# Shaping a nanobody against an Elizabethkingia GIY-YIG protein

The target, a GIY-YIG domain-containing protein from Elizabethkingia: MKLVSGIYIFYCSVTKDVFIDASVIVRQKIKHHIRMLKAGAHSNKELQDLYNTYGAATIHFEIVDRSEEQFHAEKLKEIQEELKAKKL

The starting binder, a 125-residue nanobody: QVQLQESGGGLVQAGGSLRLSCTTSGFTDSGYAISWFRQAPGEEREFVGAISMIGGATDYADSVEGRFTISRDNAKNTFYLQMNSLKTEDTAVYYCARRRLGSKGKRDPNAYDVWGQGTQVTVSS

The two are predicted to dock like this:
Amino acid sequence: MKLVSGIYIFYCSVTKDVFIDASVIVRQKIKHHIRMLKAGAHSNKELQDLYNTYGAATIHFEIVDRSEEQFHAEKLKEIQEELKAKKL
Amino acid sequence: QVQLQESGGGLVQAGGSLRLSCTTSGFTDSGYAISWFRQAPGEEREFVGAISMIGGATDYADSVEGRFTISRDNAKNTFYLQMNSLKTEDTAVYYCARRRLGSKGKRDPNAYDVWGQGTQVTVSS
Repeated sequence: MKLVSGIYIFYCSVTKDVFIDASVIVRQKIKHHIRMLKAGAHSNKELQDLYNTYGAATIHFEIVDRSEEQFHAEKLKEIQEELKAKKL
Repeated sequence: QVQLQESGGGLVQAGGSLRLSCTTSGFTDSGYAISWFRQAPGEEREFVGAISMIGGATDYADSVEGRFTISRDNAKNTFYLQMNSLKTEDTAVYYCARRRLGSKGKRDPNAYDVWGQGTQVTVSS
């Protein structure tokens, strides 16, 4: 699996809530989040509640920036503010 | 090829309404904001408003807040600028443009990499 470093989001299409994080292993992190949501065991209580309430089909994810780790803090702050996103 | 195309401009009386469209093509991901700018003769391009392609967060210039609304169609390839309570000072060429999320200068035209050709809006008294 190709490693992707950058910023990624989870987003509920019903409520428009956006959740954001950075990682040097974005694809692996996304798979982990999906696994936890399916199991009802995700550490972000709000995201888990949205998943349970509105269903898996309403929860989407995207990679929104590809950058090396030294840029993550700056880019995460800027994109989080622009999207009015919550921390994953 | 990434393209943006505006349409829907025209002549309207003050107090009236008009809806502009921005049709997008060639986008490969959703990591952009779509913004509207306007330019009156002899003036610099002025930020009107923006919508993020993810989540639909909006931002508006103070001069249009409460009167203009940006939205996106269900097919996700067209963005709208609904302009209500139009004033003669809203007369301008309106442009849509895209900007990479997280870039500096959200209201600076120089932060935008692709522009439409513009559509004229004329508000008569």

The site combines target strands, carrying I9, Y11, K16, V18, E62 and V64, with a helical stretch from E74 to L83 and the loop residues K84 and A85. The binder's CDR1 and CDR2 loops meet the strands, while CDR3 gathers around target E82. Numbering is sequential along each chain, with no antibody scheme.

All structures and binding changes here are computed predictions, not laboratory observations. Each candidate is made from, and compared with, the baseline: the best design so far.

## The helix face and its surroundings

Problem: Estimate whether S52W/L101A improves, impairs or maintains binding.

Solution: It is predicted to impair binding severely. In the baseline, binder L101 rests against target E82 and L83, and binder S52 grazes L83. The candidate has no reliable pose. Alanine may leave a hollow and tryptophan may crowd the helix, but their effects cannot be separated. Neither is kept.

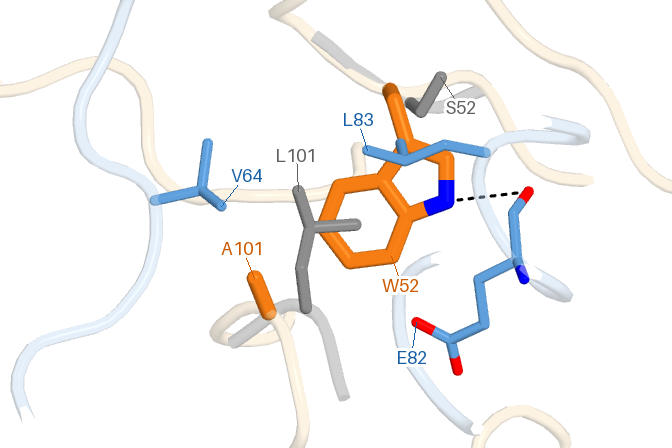
Binder L101A and S52W beside target V64, E82 and L83, with old side chains gray, new ones orange and target residues blue. Only one of the repeated predictions is pictured each time, with dashes for its possible hydrogen bonds; the description keeps to bonds found in a majority of the models.

Problem: Is the L101H/G102N candidate going to bind the target worse?

Solution: Yes, far worse by prediction, so the baseline stands. Histidine puts a polar ring in place of the binder's helix-facing leucine. Asparagine adds a side chain at binder G102, whose backbone hydrogen-bonds to target E82. Either could disturb the fit, though no dependable pose shows how.

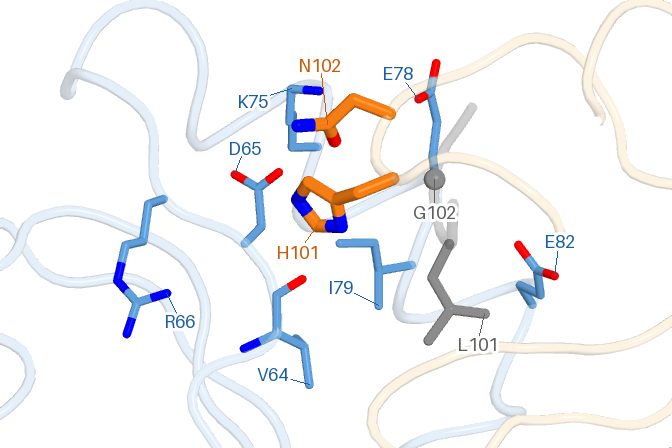
Binder L101H/G102N laid onto the baseline pose, with target V64, D65, R66, K75, E78, I79 and E82.

Problem: Is complex formation favoured or disfavoured by G55S/L101W?

Solution: Strongly disfavoured in the model, and the pair is dropped. Binder G55 only skims target K16 and V18, whereas binder L101 lies against the helix. The candidate cannot be placed with confidence. Tryptophan, although hydrophobic, may be too large for the leucine's space, but serine could contribute too.

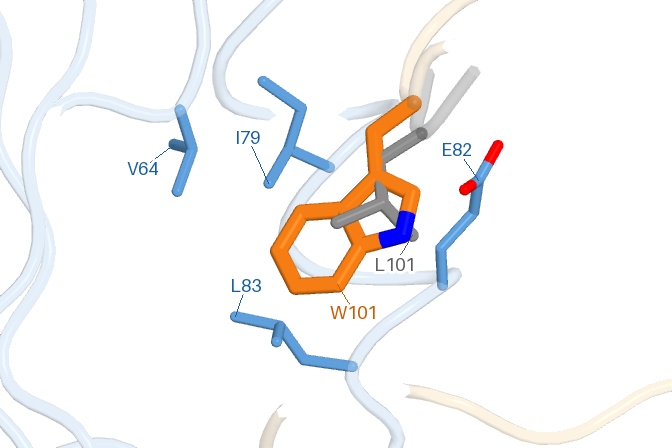
Binder L101W with target V64, I79, E82 and L83.

Problem: I only have budget for candidates that improve binding. Does G55I/R99K qualify?

Solution: It doesn't; predicted binding is about flat, and the baseline stays. Binder I55 reaches target Y11, L83 and A85, and binder K99, still positive, preserves the salt bridge to target E82. However, binder S30 loses its hydrogen bond to target E62, and binder K106 comes near the like-charged target K84. Gains and costs may cancel.

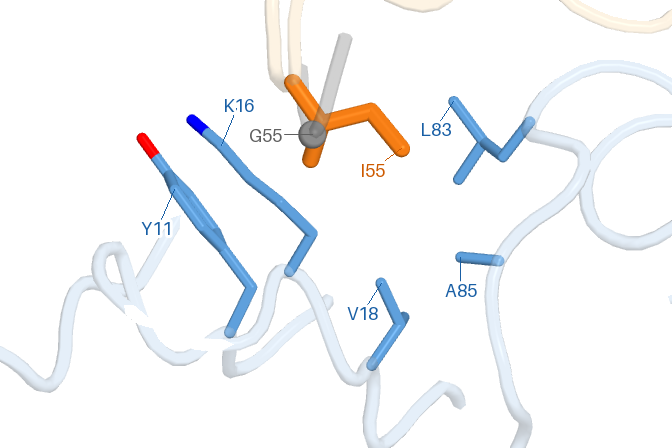
Binder G55I with target Y11, K16, V18, L83 and A85.

Problem: Classify the effect of A33Y on affinity: enhancing, neutral or detrimental?

Solution: Detrimental, as computed, so alanine stays. Binder A33 hardly reaches target E82, while tyrosine presses against it. Binder I54 gains contact with target E62, but binder R100 loses its hydrogen bond to the backbone of target V64. The ring may shift the binder at a cost that the added packing cannot repay.

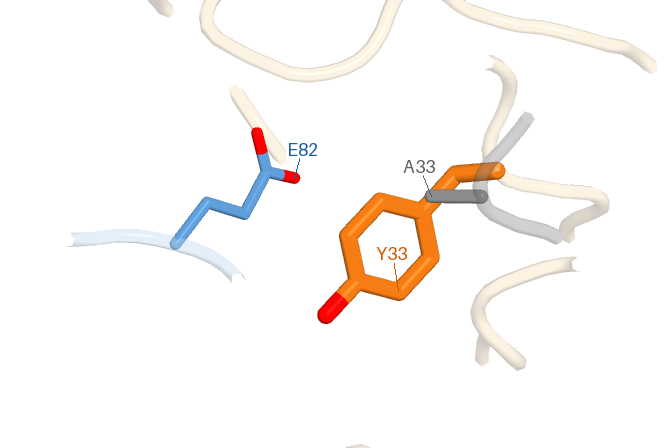
Binder A33Y with target E82.

## The strands and the flanks of CDR3

Problem: Is G55I/K106N likely to improve, impair or maintain binding?

Solution: It is expected to impair binding and is not kept. Binder I55 meets target Y11 and V18, but N106 gives up the lysine's packing against target E82, and binder L101 slips off target L83. Since G55I is tolerated alongside R99K, suspicion falls on losing the long lysine, although no candidate tests that alone.

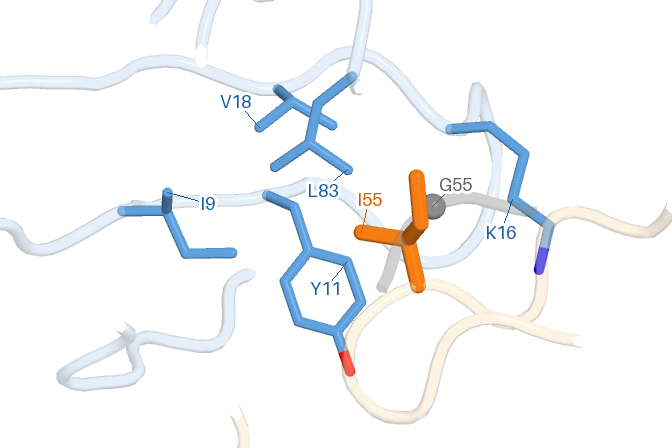
Binder G55I with target I9, Y11, K16, V18 and L83.

Problem: Will the R100W/K106N candidate bind the target worse?

Solution: Yes, predicted binding is far worse, and the baseline holds. Binder R100 ordinarily hydrogen-bonds to the backbone of target V64, while binder K106 lies along target E82. No trustworthy pose emerges for their replacements. Removing two positive side chains near an acidic helix may hurt, as may the bulk of tryptophan.

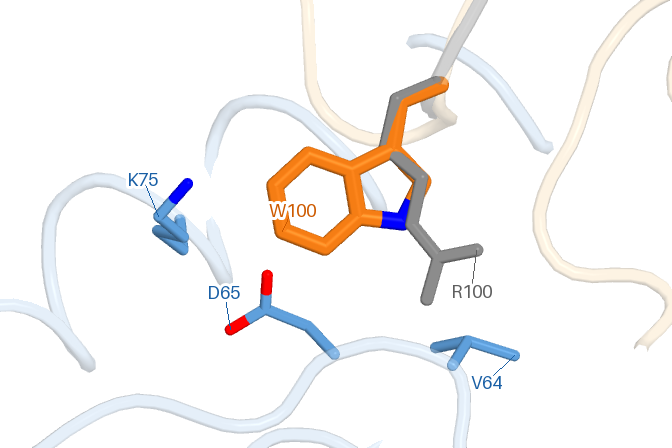
Binder R100W laid onto the baseline pose, with target V64, D65 and K75.

Problem: Does G55L favour or disfavour complex formation?

Solution: It favours the modelled complex and enters the baseline. Where glycine offers almost no contact, binder L55 nestles against target Y11, K16 and L83, plausibly burying nonpolar surface. Binder D29 also gains a salt bridge to target R66, and binder I54 and A57 meet target E62 and K84, respectively. The hydrogen bond from binder S30 to target E62 is lost.

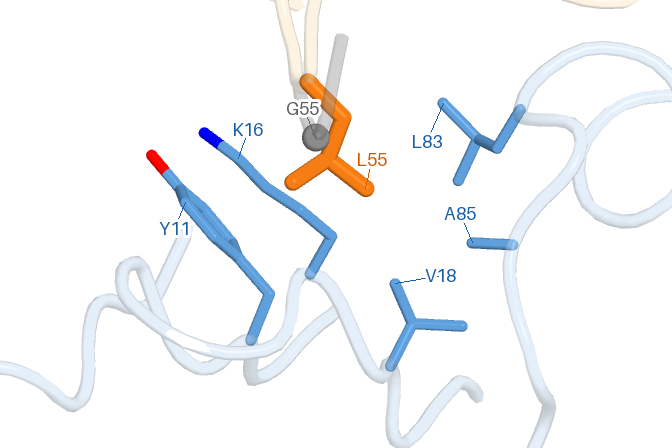
Binder G55L with target Y11, K16, V18, L83 and A85.

## The middle of CDR3 and the hydrophobic patch

Problem: My budget covers only improvements in binding. Does S103T qualify?

Solution: It doesn't; computed binding is essentially unchanged, so serine remains. Neither residue at binder position 103 holds a steady contact with the target, which may be why an extra methyl group matters little. Binder L101 loses a contact with target I79 without evident cost.

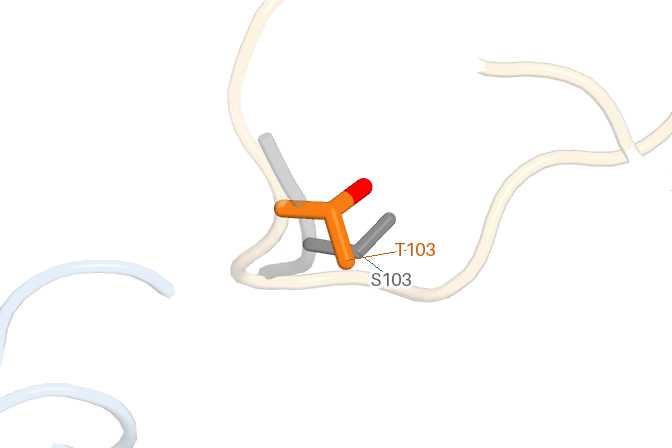
Binder S103T, with no target residue close enough to be drawn.

Problem: Is the effect of G102N on affinity enhancing, neutral or detrimental?

Solution: Highly detrimental in the prediction, so glycine stays. Binder N102 hydrogen-bonds to target D65 and touches K75 and I79, but the glycine's backbone hydrogen bond to target E82 disappears. This single replacement suggests that the loop needs glycine's small size or flexibility to approach the helix properly, and that new contacts are a poor substitute.

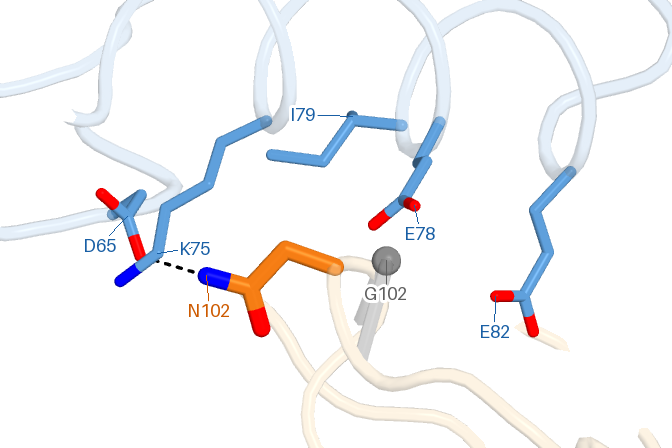
Binder G102N with target D65, K75, E78, I79 and E82.

Problem: Estimate whether R99H/G102H strengthens, weakens or maintains binding.

Solution: It is predicted to weaken binding greatly and is set aside. Both original binder residues hold target E82, R99 through a salt bridge and G102 through its backbone. The new pose is too uncertain to read, but histidine is probably too short and too weakly charged at 99, and too bulky at 102.

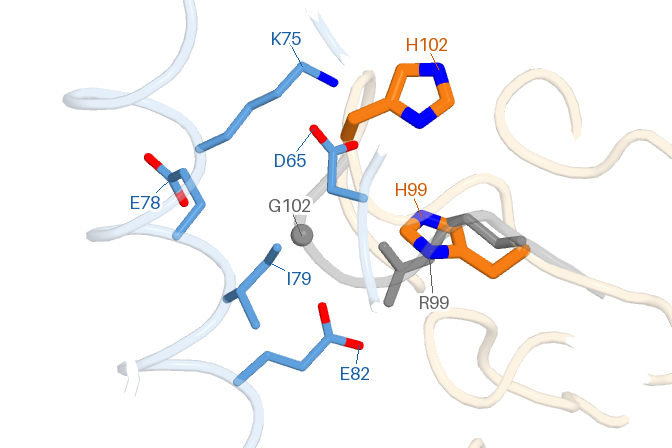
Binder R99H/G102H laid onto the baseline pose, with target D65, K75, E78, I79 and E82.

Problem: Is the L55I/L101V candidate going to bind worse?

Solution: Yes, worse in the model, so both leucines stay. Binder I55 keeps target L83 but trades Y11 and K16 for V18. Binder V101 still meets target I79, E82 and L83. Binder S30 regains its hydrogen bond, while D29 loses its salt bridge and I54 and A57 lose some packing. Side chains that branch nearer the backbone may fit less snugly, though neither replacement is isolated here.

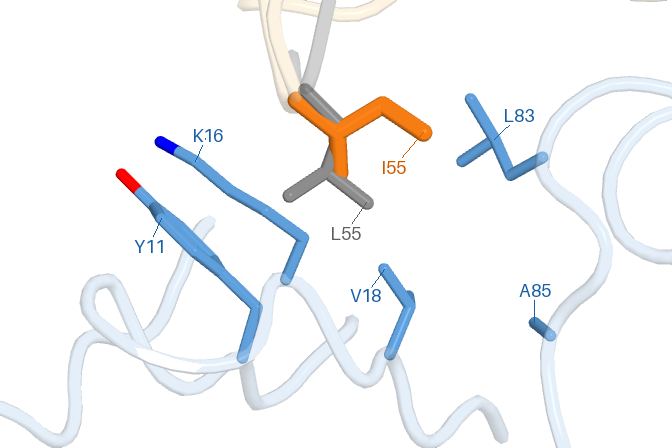
Binder L55I with target Y11, K16, V18, L83 and A85.

## The strand edge and the helix rim

Problem: Is complex formation favoured or disfavoured by S30N/G31S?

Solution: Favoured, by prediction, and both replacements join the baseline. Binder S30 and G31 only brush target E62 and V64. Now N30 hydrogen-bonds to that glutamate and S31 sits against the valine. Slightly longer side chains seem to close a gap between CDR1 and the strand, and the credit belongs to the pair.

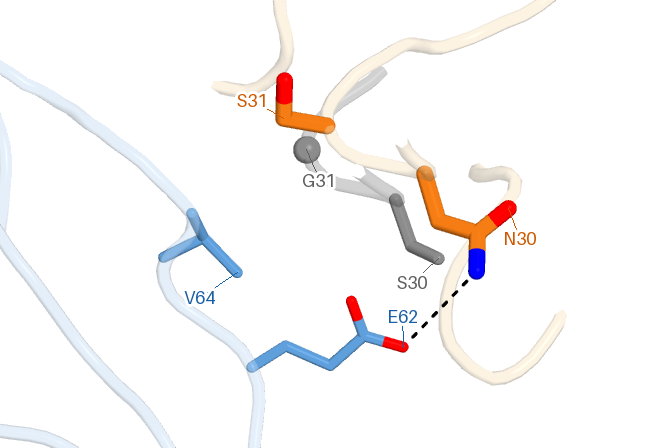
Binder S30N/G31S with target E62 and V64.

Problem: I can only afford candidates that improve binding. Does S52T/D59W qualify?

Solution: It qualifies; predicted binding goes up, and both are carried forward. Binder S52 and D59 scarcely reach target L83 and K84. After replacement, T52 lies against target E82 and L83 and W59 against E82, although binder I54 leaves target V64. Added nonpolar surface may help, as may removing a negative charge near the glutamate.

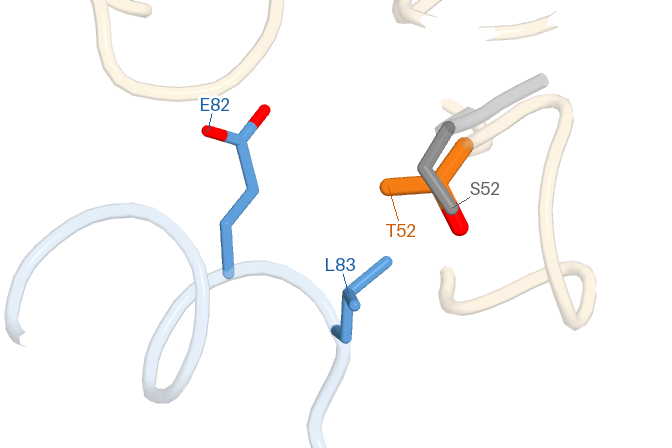
Binder S52T with target E82 and L83.

Problem: Classify the effect of A33H/T52K on affinity: enhancing, neutral or detrimental?

Solution: Severely detrimental, as modelled, and neither is kept. Unlike alanine, binder H33 both packs against and hydrogen-bonds to target E82. Binder K52 bonds to that residue's backbone but loses threonine's packing. Binder I54 and A57 part from target L83, and A57 from K84 too. The larger residues may wedge CDR2 away from the helix.

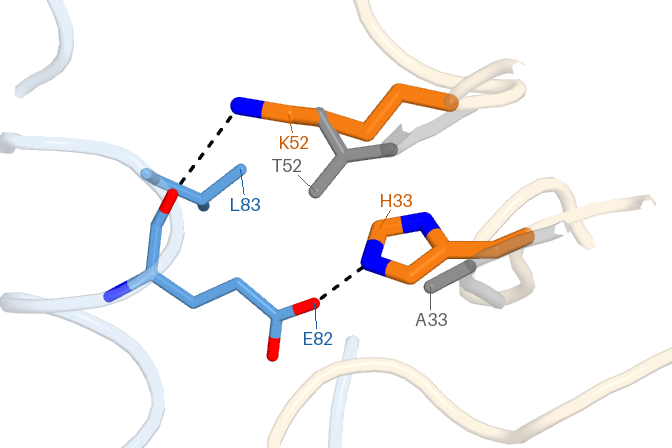
Binder A33H/T52K with target E82 and L83.

Problem: Estimate whether L101N/K104Y improves, impairs or maintains binding.

Solution: It is expected to impair binding sharply, leaving the baseline unchanged. Binder L101 covers target I79, E82 and L83, and binder K104 forms salt bridges with target E74 and E78. The candidate yields no credible pose, but losing both a hydrophobic anchor and a complementary charge is a plausible cause.

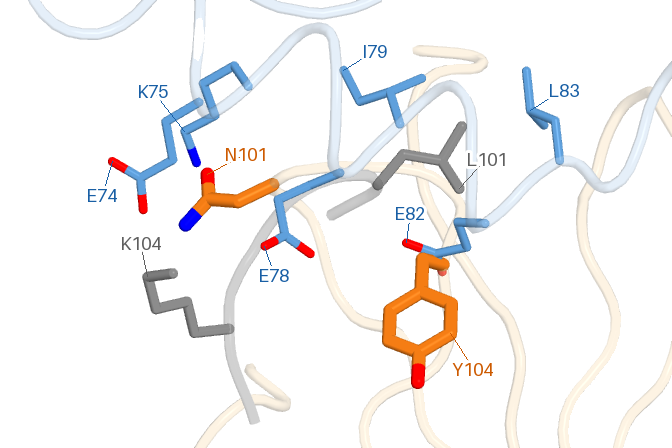
Binder L101N/K104Y laid onto the baseline pose, with target E74, K75, E78, I79, E82 and L83.

## The whole interface

The best design overall carries S30N/G31S/S52T/G55L/D59W: QVQLQESGGGLVQAGGSLRLSCTTSGFTDNSYAISWFRQAPGEEREFVGAITMILGATWYADSVEGRFTISRDNAKNTFYLQMNSLKTEDTAVYYCARRRLGSKGKRDPNAYDVWGQGTQVTVSS

It is predicted to bind far better than the start, with moderate confidence in the modelled interface.

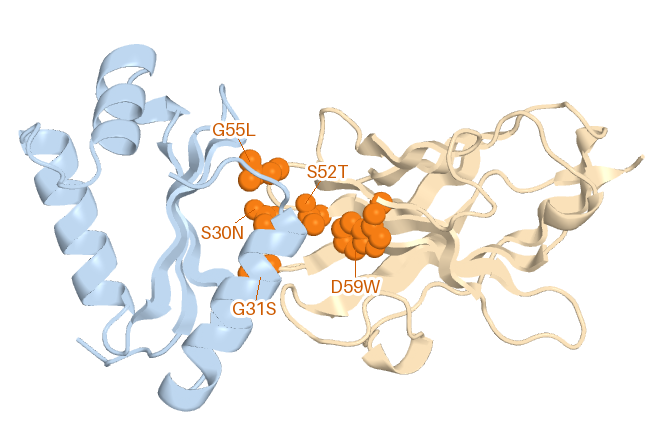
The final complex, with the target pale blue, the binder pale orange and side chains that differ from the start as orange spheres.

The predictions favour a binder that surrounds target E82 and covers the nonpolar surface beside it. In CDR3, that means a positive residue at 99, leucine at 101, glycine at 102 and a long lysine at 106, with K104 facing target E74 and E78. Of these, only 102 is tested alone.

In CDR2, they favour hydrophobic I54 and L55 over the target strands around Y11, with compact T52 and aromatic W59 against the helix. Binder A57 and the backbone of T58 hold target K84. In CDR1, modest polar residues, N30 and S31, suit target E62 and V64.

They argue against bulky residues at binder positions 33 and 52, replacing L101 or G102, and stripping positive charge from CDR3. New contacts tend to pay off in the predictions when they fill gaps and leave the existing hold on the helix intact.